The target is a bacterial methylated-DNA--protein-cysteine methyltransferase, an enzyme that repairs DNA by moving an alkyl group from a damaged base onto its own cysteine. The site lies near its N-terminus, where loops, strands and a helix present a hydrophobic patch edged with charges.

Target sequence: MNNKLTSYYSSFNLSGIGFTIISSTAGIKNIVMNNSDINIRNSIRLRPDDPYLYDIRTQLKEYFSGGRKVFDLPLDLQGADFQLKVWRELLKIPYGETITYKELAKRLGDPKCIRAAAKANGANPIPIIVPCHRVIGSDGSLTGYAGGLEIKEKLLVLEGSRTSNLFVSASHL

Starting binder, a 64-residue minibinder: QPIVLTRKQRHRGWRLFFRAIEIVRARYGPGDDDDEEALEETSRRARAIHRRLLRRALAAEARQ

Folding the sequences together gives this model.
């Protein structure tokens, strides 16, 4: 079995975010947002218009426009067994819903693993498609996100699970 | 002729495209990723191979 597949990358801008997508023959390995210091050594550059890279861009564009709630793209999730368990649980969280880190730990079968689950959530290699942004603190705090809290809030507002701070501020006068 | 592909056919097409890239690189060399002309040529060759691989795969499905 191929344990080490060739990696490919392509970069593009969408919705104010600079994306770099890293892929293998098995699927998407990484989505990197707004980070020019990424390791693409030994990765083969592809054109953004190449087949299936176009599909990735199209599905992301549809998501950011509010028209797509479920992604249909192959994933090549790689990580430790516990990380894979966490990321597979994330995939079960529906668009427009959130859970707490405590609830995530319960779903993993060990309520004591909250910190480890949060660490694995933050180490998610394929943000947006694997929806780590849908996990929040028990007090509603966002706590952390690989692409920054601004992007996490943007995604939650887009999905309708969080109200914009500007709107909430106005309604509390 | 474009057709609507099923989810399974799109995922197979994904694998076949990267297979086509591997075939081009094995036949013509890896090229220089910083050379835009080489990148375009690799893409052109890979797209041609990919179309053939995908058509063959879809034809095999239709026989089943």

The binder's first helix covers target Tyr8, Thr25, Leu46, Tyr52 and Pro74 and reaches Asp72. Its second helix follows the target's Arg45 to Pro51 stretch. All structures and binding effects described here come from computation, and none has been measured.

The first round is Arg25Gly, at a binder arginine that rests against target Ile44. Predicted binding is reduced, and the parent stays. The variant cannot be placed reliably on the target. Glycine leaves no side chain to cover Ile44 and probably loosens the first helix too.

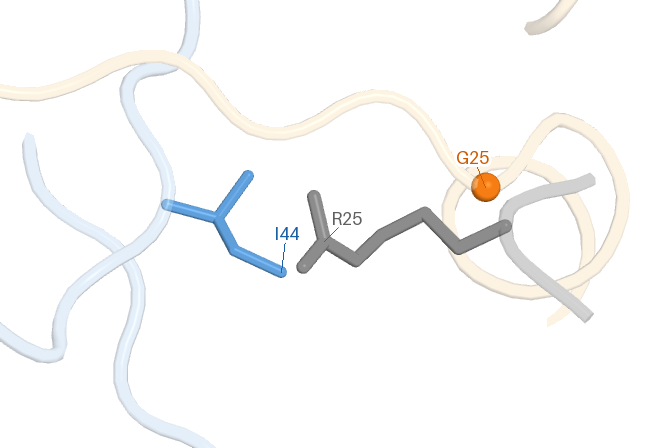
Arg25Gly beside target Ile44, with the old side chain in gray, the new in orange and target residues in blue. Throughout, dashed lines are the polar contacts of just the one model drawn; the text goes by what most predictions agree on, which may be fewer bonds.

Next comes His11Phe. The histidine hydrogen-bonds to target Asp72 and touches Pro74. Predicted binding is improved, and this becomes the parent. The phenyl ring gives up the hydrogen bond but lies across target Asp72, Leu73 and Pro74, while binder Arg10 gains a hydrogen bond to the Asp72 backbone. Broad nonpolar cover seems worth more here than the histidine's polar contact.

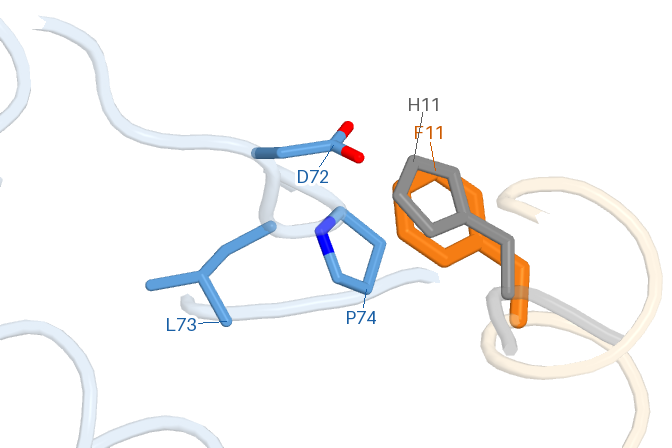
His11Phe with target Asp72, Leu73 and Pro74.

Ser43Asn alters a second-helix serine that sits against target Arg47 and hydrogen-bonds to target Asp50. Predicted binding is weaker, so the serine stays. Asparagine makes the same contacts, which leaves the loss unexplained, though its extra bulk may fit less comfortably.

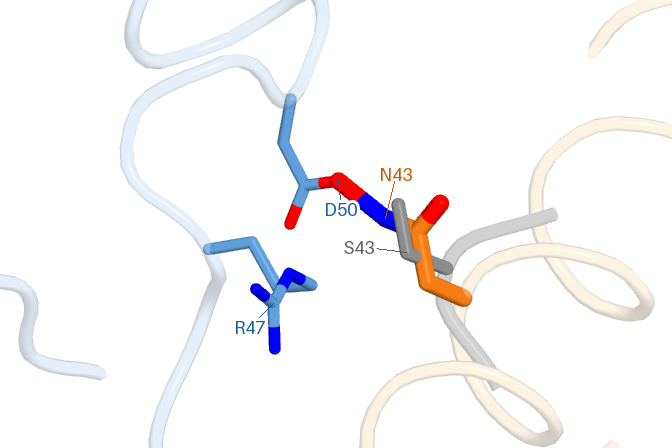
Ser43Asn with target Arg47 and Asp50.

Arg10Asn/Arg47Pro changes both helices at once. Binder Arg10 holds target Asp72 by a salt bridge and a backbone hydrogen bond, while binder Arg47 pairs with target Asp49 and Asp50 and leans on Pro51. Predicted binding is greatly reduced, and the pair is dropped. No dependable binding mode emerges. Both changes remove a positive charge facing aspartate, and proline also disrupts helices, so the blame cannot be divided.

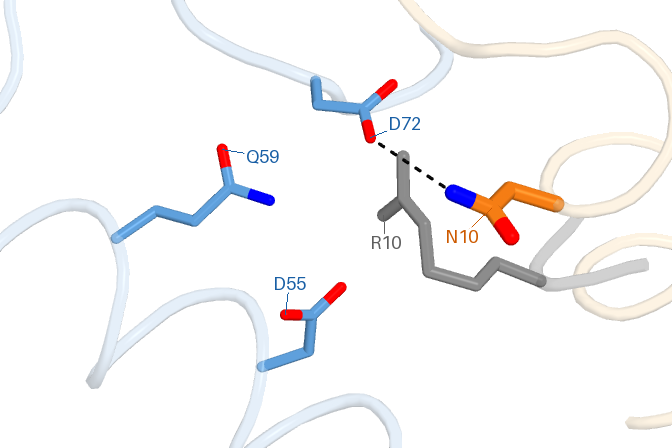
Arg10Asn with target Asp55, Gln59 and Asp72.

Phe18Tyr adds a hydroxyl to a ring that contacts target Tyr8, Ser24, Thr25, Leu46 and Tyr52. Predicted binding is essentially unchanged, and the parent stands. The tyrosine hydrogen-bonds to target Ser23 but leaves Tyr52, and binder Arg15 settles against target Thr25. The new bond may only repay the cost of taking the hydroxyl out of water.

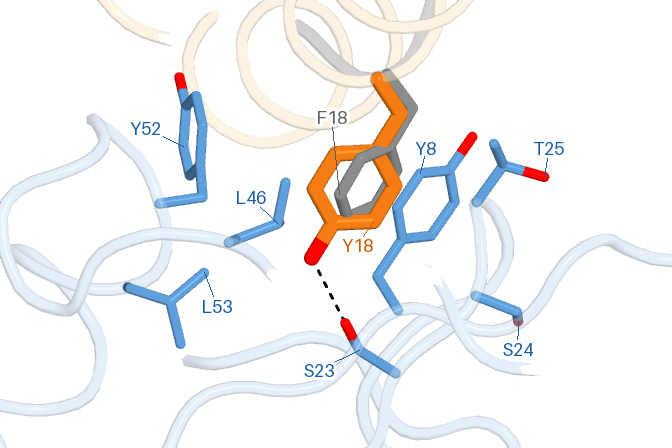
Phe18Tyr with target Tyr8, Ser23, Ser24, Thr25, Leu46, Tyr52 and Leu53.

Glu22His replaces a glutamate that only grazes target Thr6 and Tyr8. There is no clear shift in predicted binding, and the change is not kept. Histidine meets Thr6 and hydrogen-bonds to Tyr8, and binder Arg47 gains a bond to the target Asp49 backbone. However, that arginine loses target Pro51 and binder Phe18 loses target Ser24, so gains and losses may cancel.

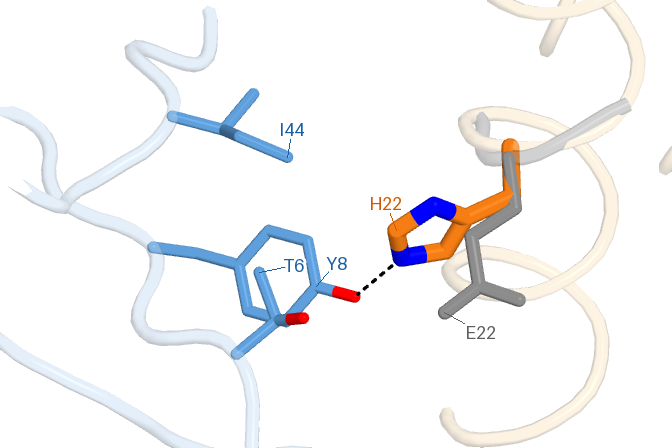
Glu22His with target Thr6, Tyr8 and Ile44.

In Arg15Tyr, the outgoing arginine makes only glancing contact with target Thr25. Predicted binding stays about level, so the parent is retained. The tyrosine does lie against Thr25, but a contact at the rim of the site apparently adds little.

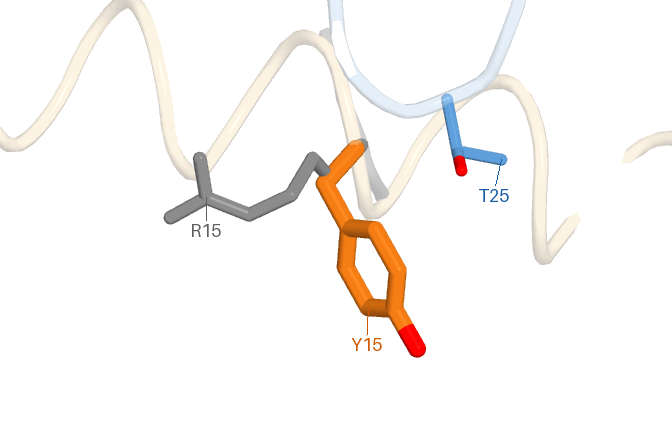
Arg15Tyr beside target Thr25.

Trp14Met goes to the middle of the hydrophobic patch, where the tryptophan touches target Tyr52, Asp55, Ile56, Leu73 and Pro74. Predicted binding is stronger, and the variant takes over as parent. Methionine keeps these neighbours except Ile56. Binder Phe17 gains target Tyr52 and binder Arg15 reaches target Ala26, though binder Phe18 loses target Ser24. A slimmer, flexible side chain may let the helix seat better than the rigid indole does.

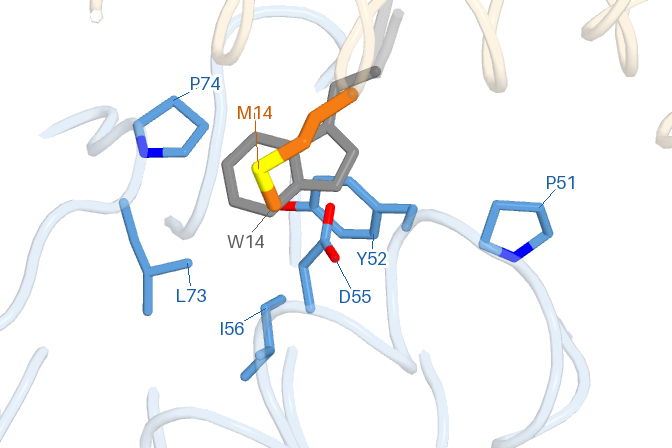
Trp14Met with target Pro51, Tyr52, Asp55, Ile56, Leu73 and Pro74.

The next round is Arg10Asn/Glu36Gln. Binder Arg10 grips target Asp72, and binder Glu36 forms salt bridges with target Arg45 and Arg47. Predicted binding is much weaker, and neither change is carried forward. The binder's position becomes uncertain. Neutral amides cannot replace these charge pairs, which probably anchor opposite ends of the site, but the round does not show which loss matters more.

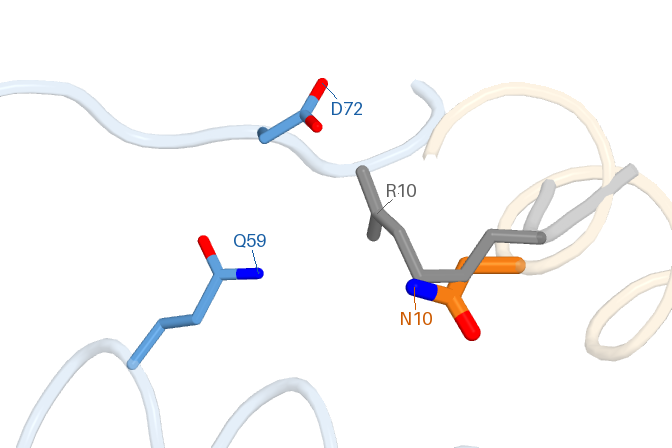
Arg10Asn, with the variant laid onto the parent's pose, near target Gln59 and Asp72.

Glu36Arg, made alone, reverses the charge of that same partner of target Arg45 and Arg47. Predicted binding is sharply reduced, and the glutamate remains. Here too the modelling finds no trustworthy arrangement. The likely cause is that attraction has turned into repulsion from the target's arginines.

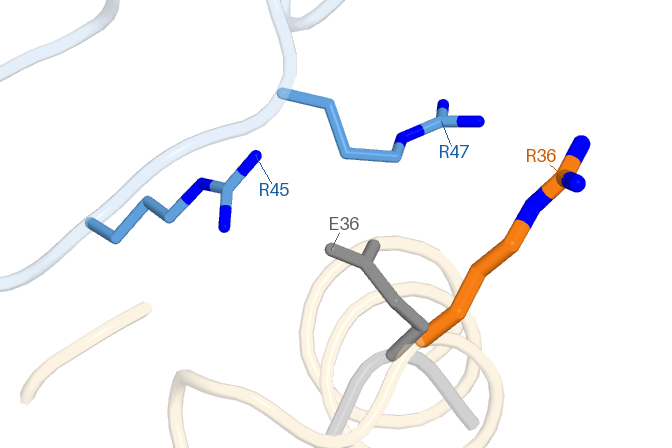
Glu36Arg with target Arg45 and Arg47.

Glu22His is now tried on the Met14 parent, where the glutamate just brushes target Tyr8. Predicted binding is about the same, and the parent holds. This time histidine merely skims target Asn3, without its earlier hydrogen bond. Contacts that come and go with so little effect suggest a peripheral position.

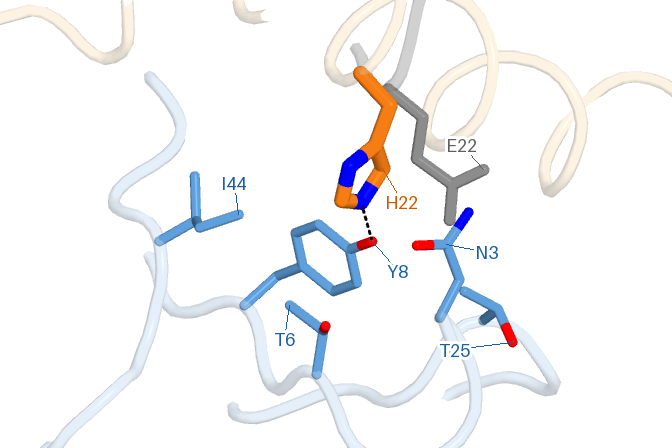
Glu22His with target Asn3, Thr6, Tyr8, Thr25 and Ile44.

His50Asn replaces a second-helix ring that rests on target Pro51. The result is far weaker predicted binding, and the change is discarded. Asparagine finds no lasting contact. On the first helix, Met14 loses target Asp55 and Leu73 and Phe17 loses target Tyr52, although Arg10 gains a salt bridge to target Asp55 and Phe18 reaches target Leu46. A ring against the proline may help set the position of the whole binder.

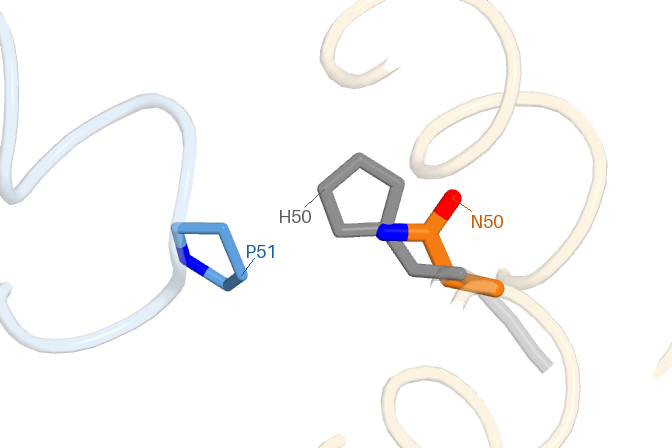
His50Asn beside target Pro51.

Phe18Leu/His50Tyr combines a change at the phenylalanine, now touching target Tyr8, Thr25 and Tyr52, with another at the histidine on target Pro51. Predicted binding is improved, making this the new parent. Both new residues keep their predecessors' partners. Binder Arg10 adds a salt bridge to target Asp55, and binder Arg47 bonds to the target Asp49 backbone. Binder Met14 trades target Asp55 and Leu73 for Ile56, and binder Arg15 leaves target Ala26. Tyrosine may cover the proline better, or leucine may let the helix settle, but neither is tested alone.

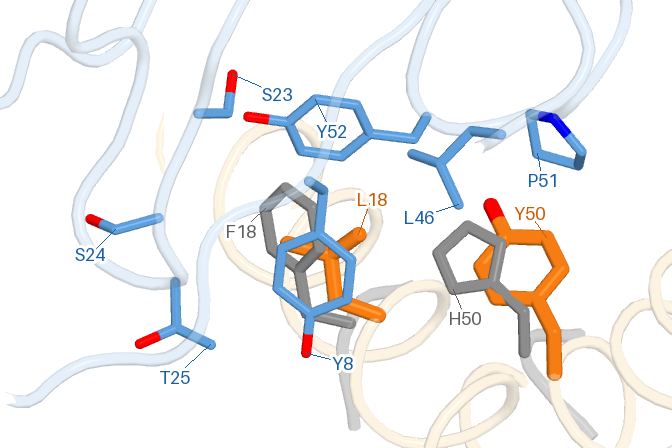
Phe18Leu/His50Tyr with target Tyr8, Ser23, Ser24, Thr25, Leu46, Pro51 and Tyr52.

Ser43Asp returns to the serine that touches target Arg47 and hydrogen-bonds to target Asp50. Predicted binding is reduced, and the parent is kept. Aspartate still meets the arginine but loses the hydrogen bond and puts a negative charge beside Asp50. Binder Glu40 also slips off target Arg47, while binder Leu18 gains target Leu46. Repulsion probably contributes, but since neutral asparagine also fares worse than serine, size may matter as well.

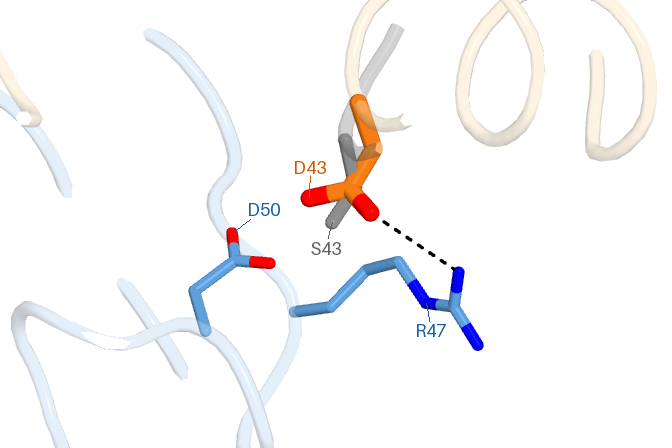
Ser43Asp with target Arg47 and Asp50.

Phe11Thr swaps out the ring that spans target Asp72, Leu73 and Pro74. This gives weaker predicted binding, so phenylalanine stays. Threonine reaches only Pro74, and binder Arg10 loses its bond to the Asp72 backbone. That bond is also absent with histidine here, suggesting that phenylalanine both covers the loop and helps position its neighbour.

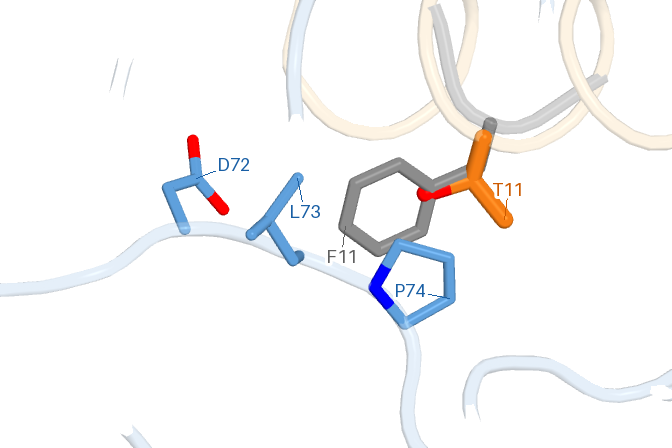
Phe11Thr with target Asp72, Leu73 and Pro74.

Leu18Val shortens the side chain lying against target Tyr8, Thr25 and Tyr52. Predicted binding is greatly reduced, and leucine is retained. Valine keeps the tyrosines but loses Thr25, which leucine, phenylalanine and tyrosine all reach. It is probably too short for the space, and its branching next to the backbone is less suited to a helix.

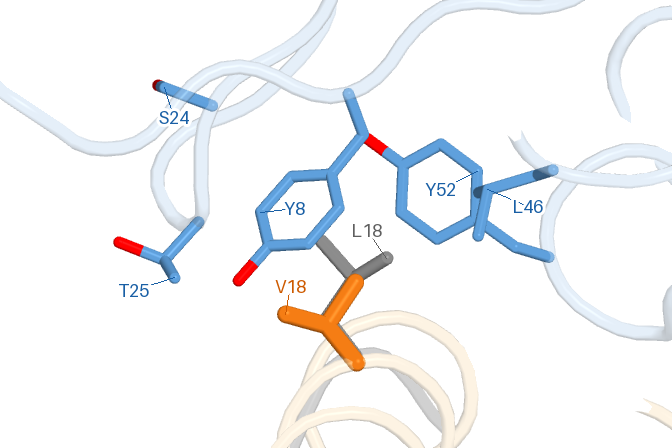
Leu18Val with target Tyr8, Ser24, Thr25, Leu46 and Tyr52.

The best design overall is therefore His11Phe/Trp14Met/Phe18Leu/His50Tyr. Its predicted binding is far stronger than that of the starting binder, and its interface is modelled with confidence.

Final binder: QPIVLTRKQRFRGMRLFLRAIEIVRARYGPGDDDDEEALEETSRRARAIYRRLLRRALAAEARQ

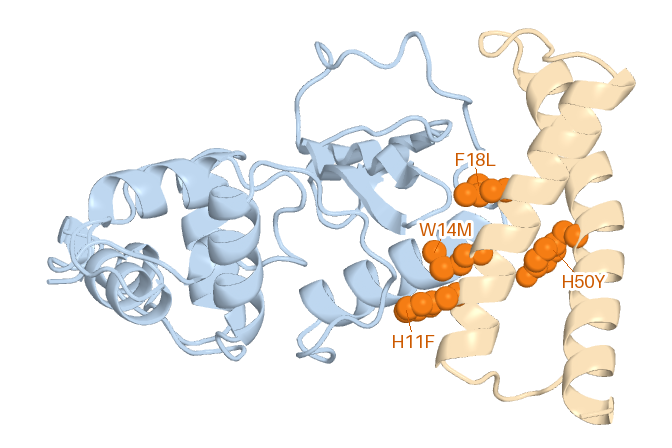
The final complex, with the target in pale blue, the binder in pale orange and side chains that differ from the start as orange spheres.

For this target, the predictions favor a well-fitted nonpolar face on the binder's first helix. Position 11 does best with phenylalanine over target Leu73 and Pro74, and position 14 prefers methionine to tryptophan against target Tyr52, Ile56 and Pro74. Position 18 needs leucine or an aromatic ring, long enough to reach target Thr25. Binder Phe17 and Ile21 complete this face, though neither is varied. On the second helix, the predictions favor a ring at position 50 against target Pro51 and a small serine at 43 beside target Asp50.

Around that core, the favored designs match the target's charges. Binder Glu36 faces target Arg45, binder Arg10 faces target Asp55 and Asp72, and binder Arg47 faces target Asp49 and Asp50, although these two arginines are only ever changed alongside another residue. Binder Arg25 is worth keeping against target Ile44, while the changes tried at 15 and 22 make little difference. The predictions argue against short side chains at 11, 18 and 50, asparagine or aspartate at 43, a positive charge at 36, and glycine or, probably, proline within the contacting helices.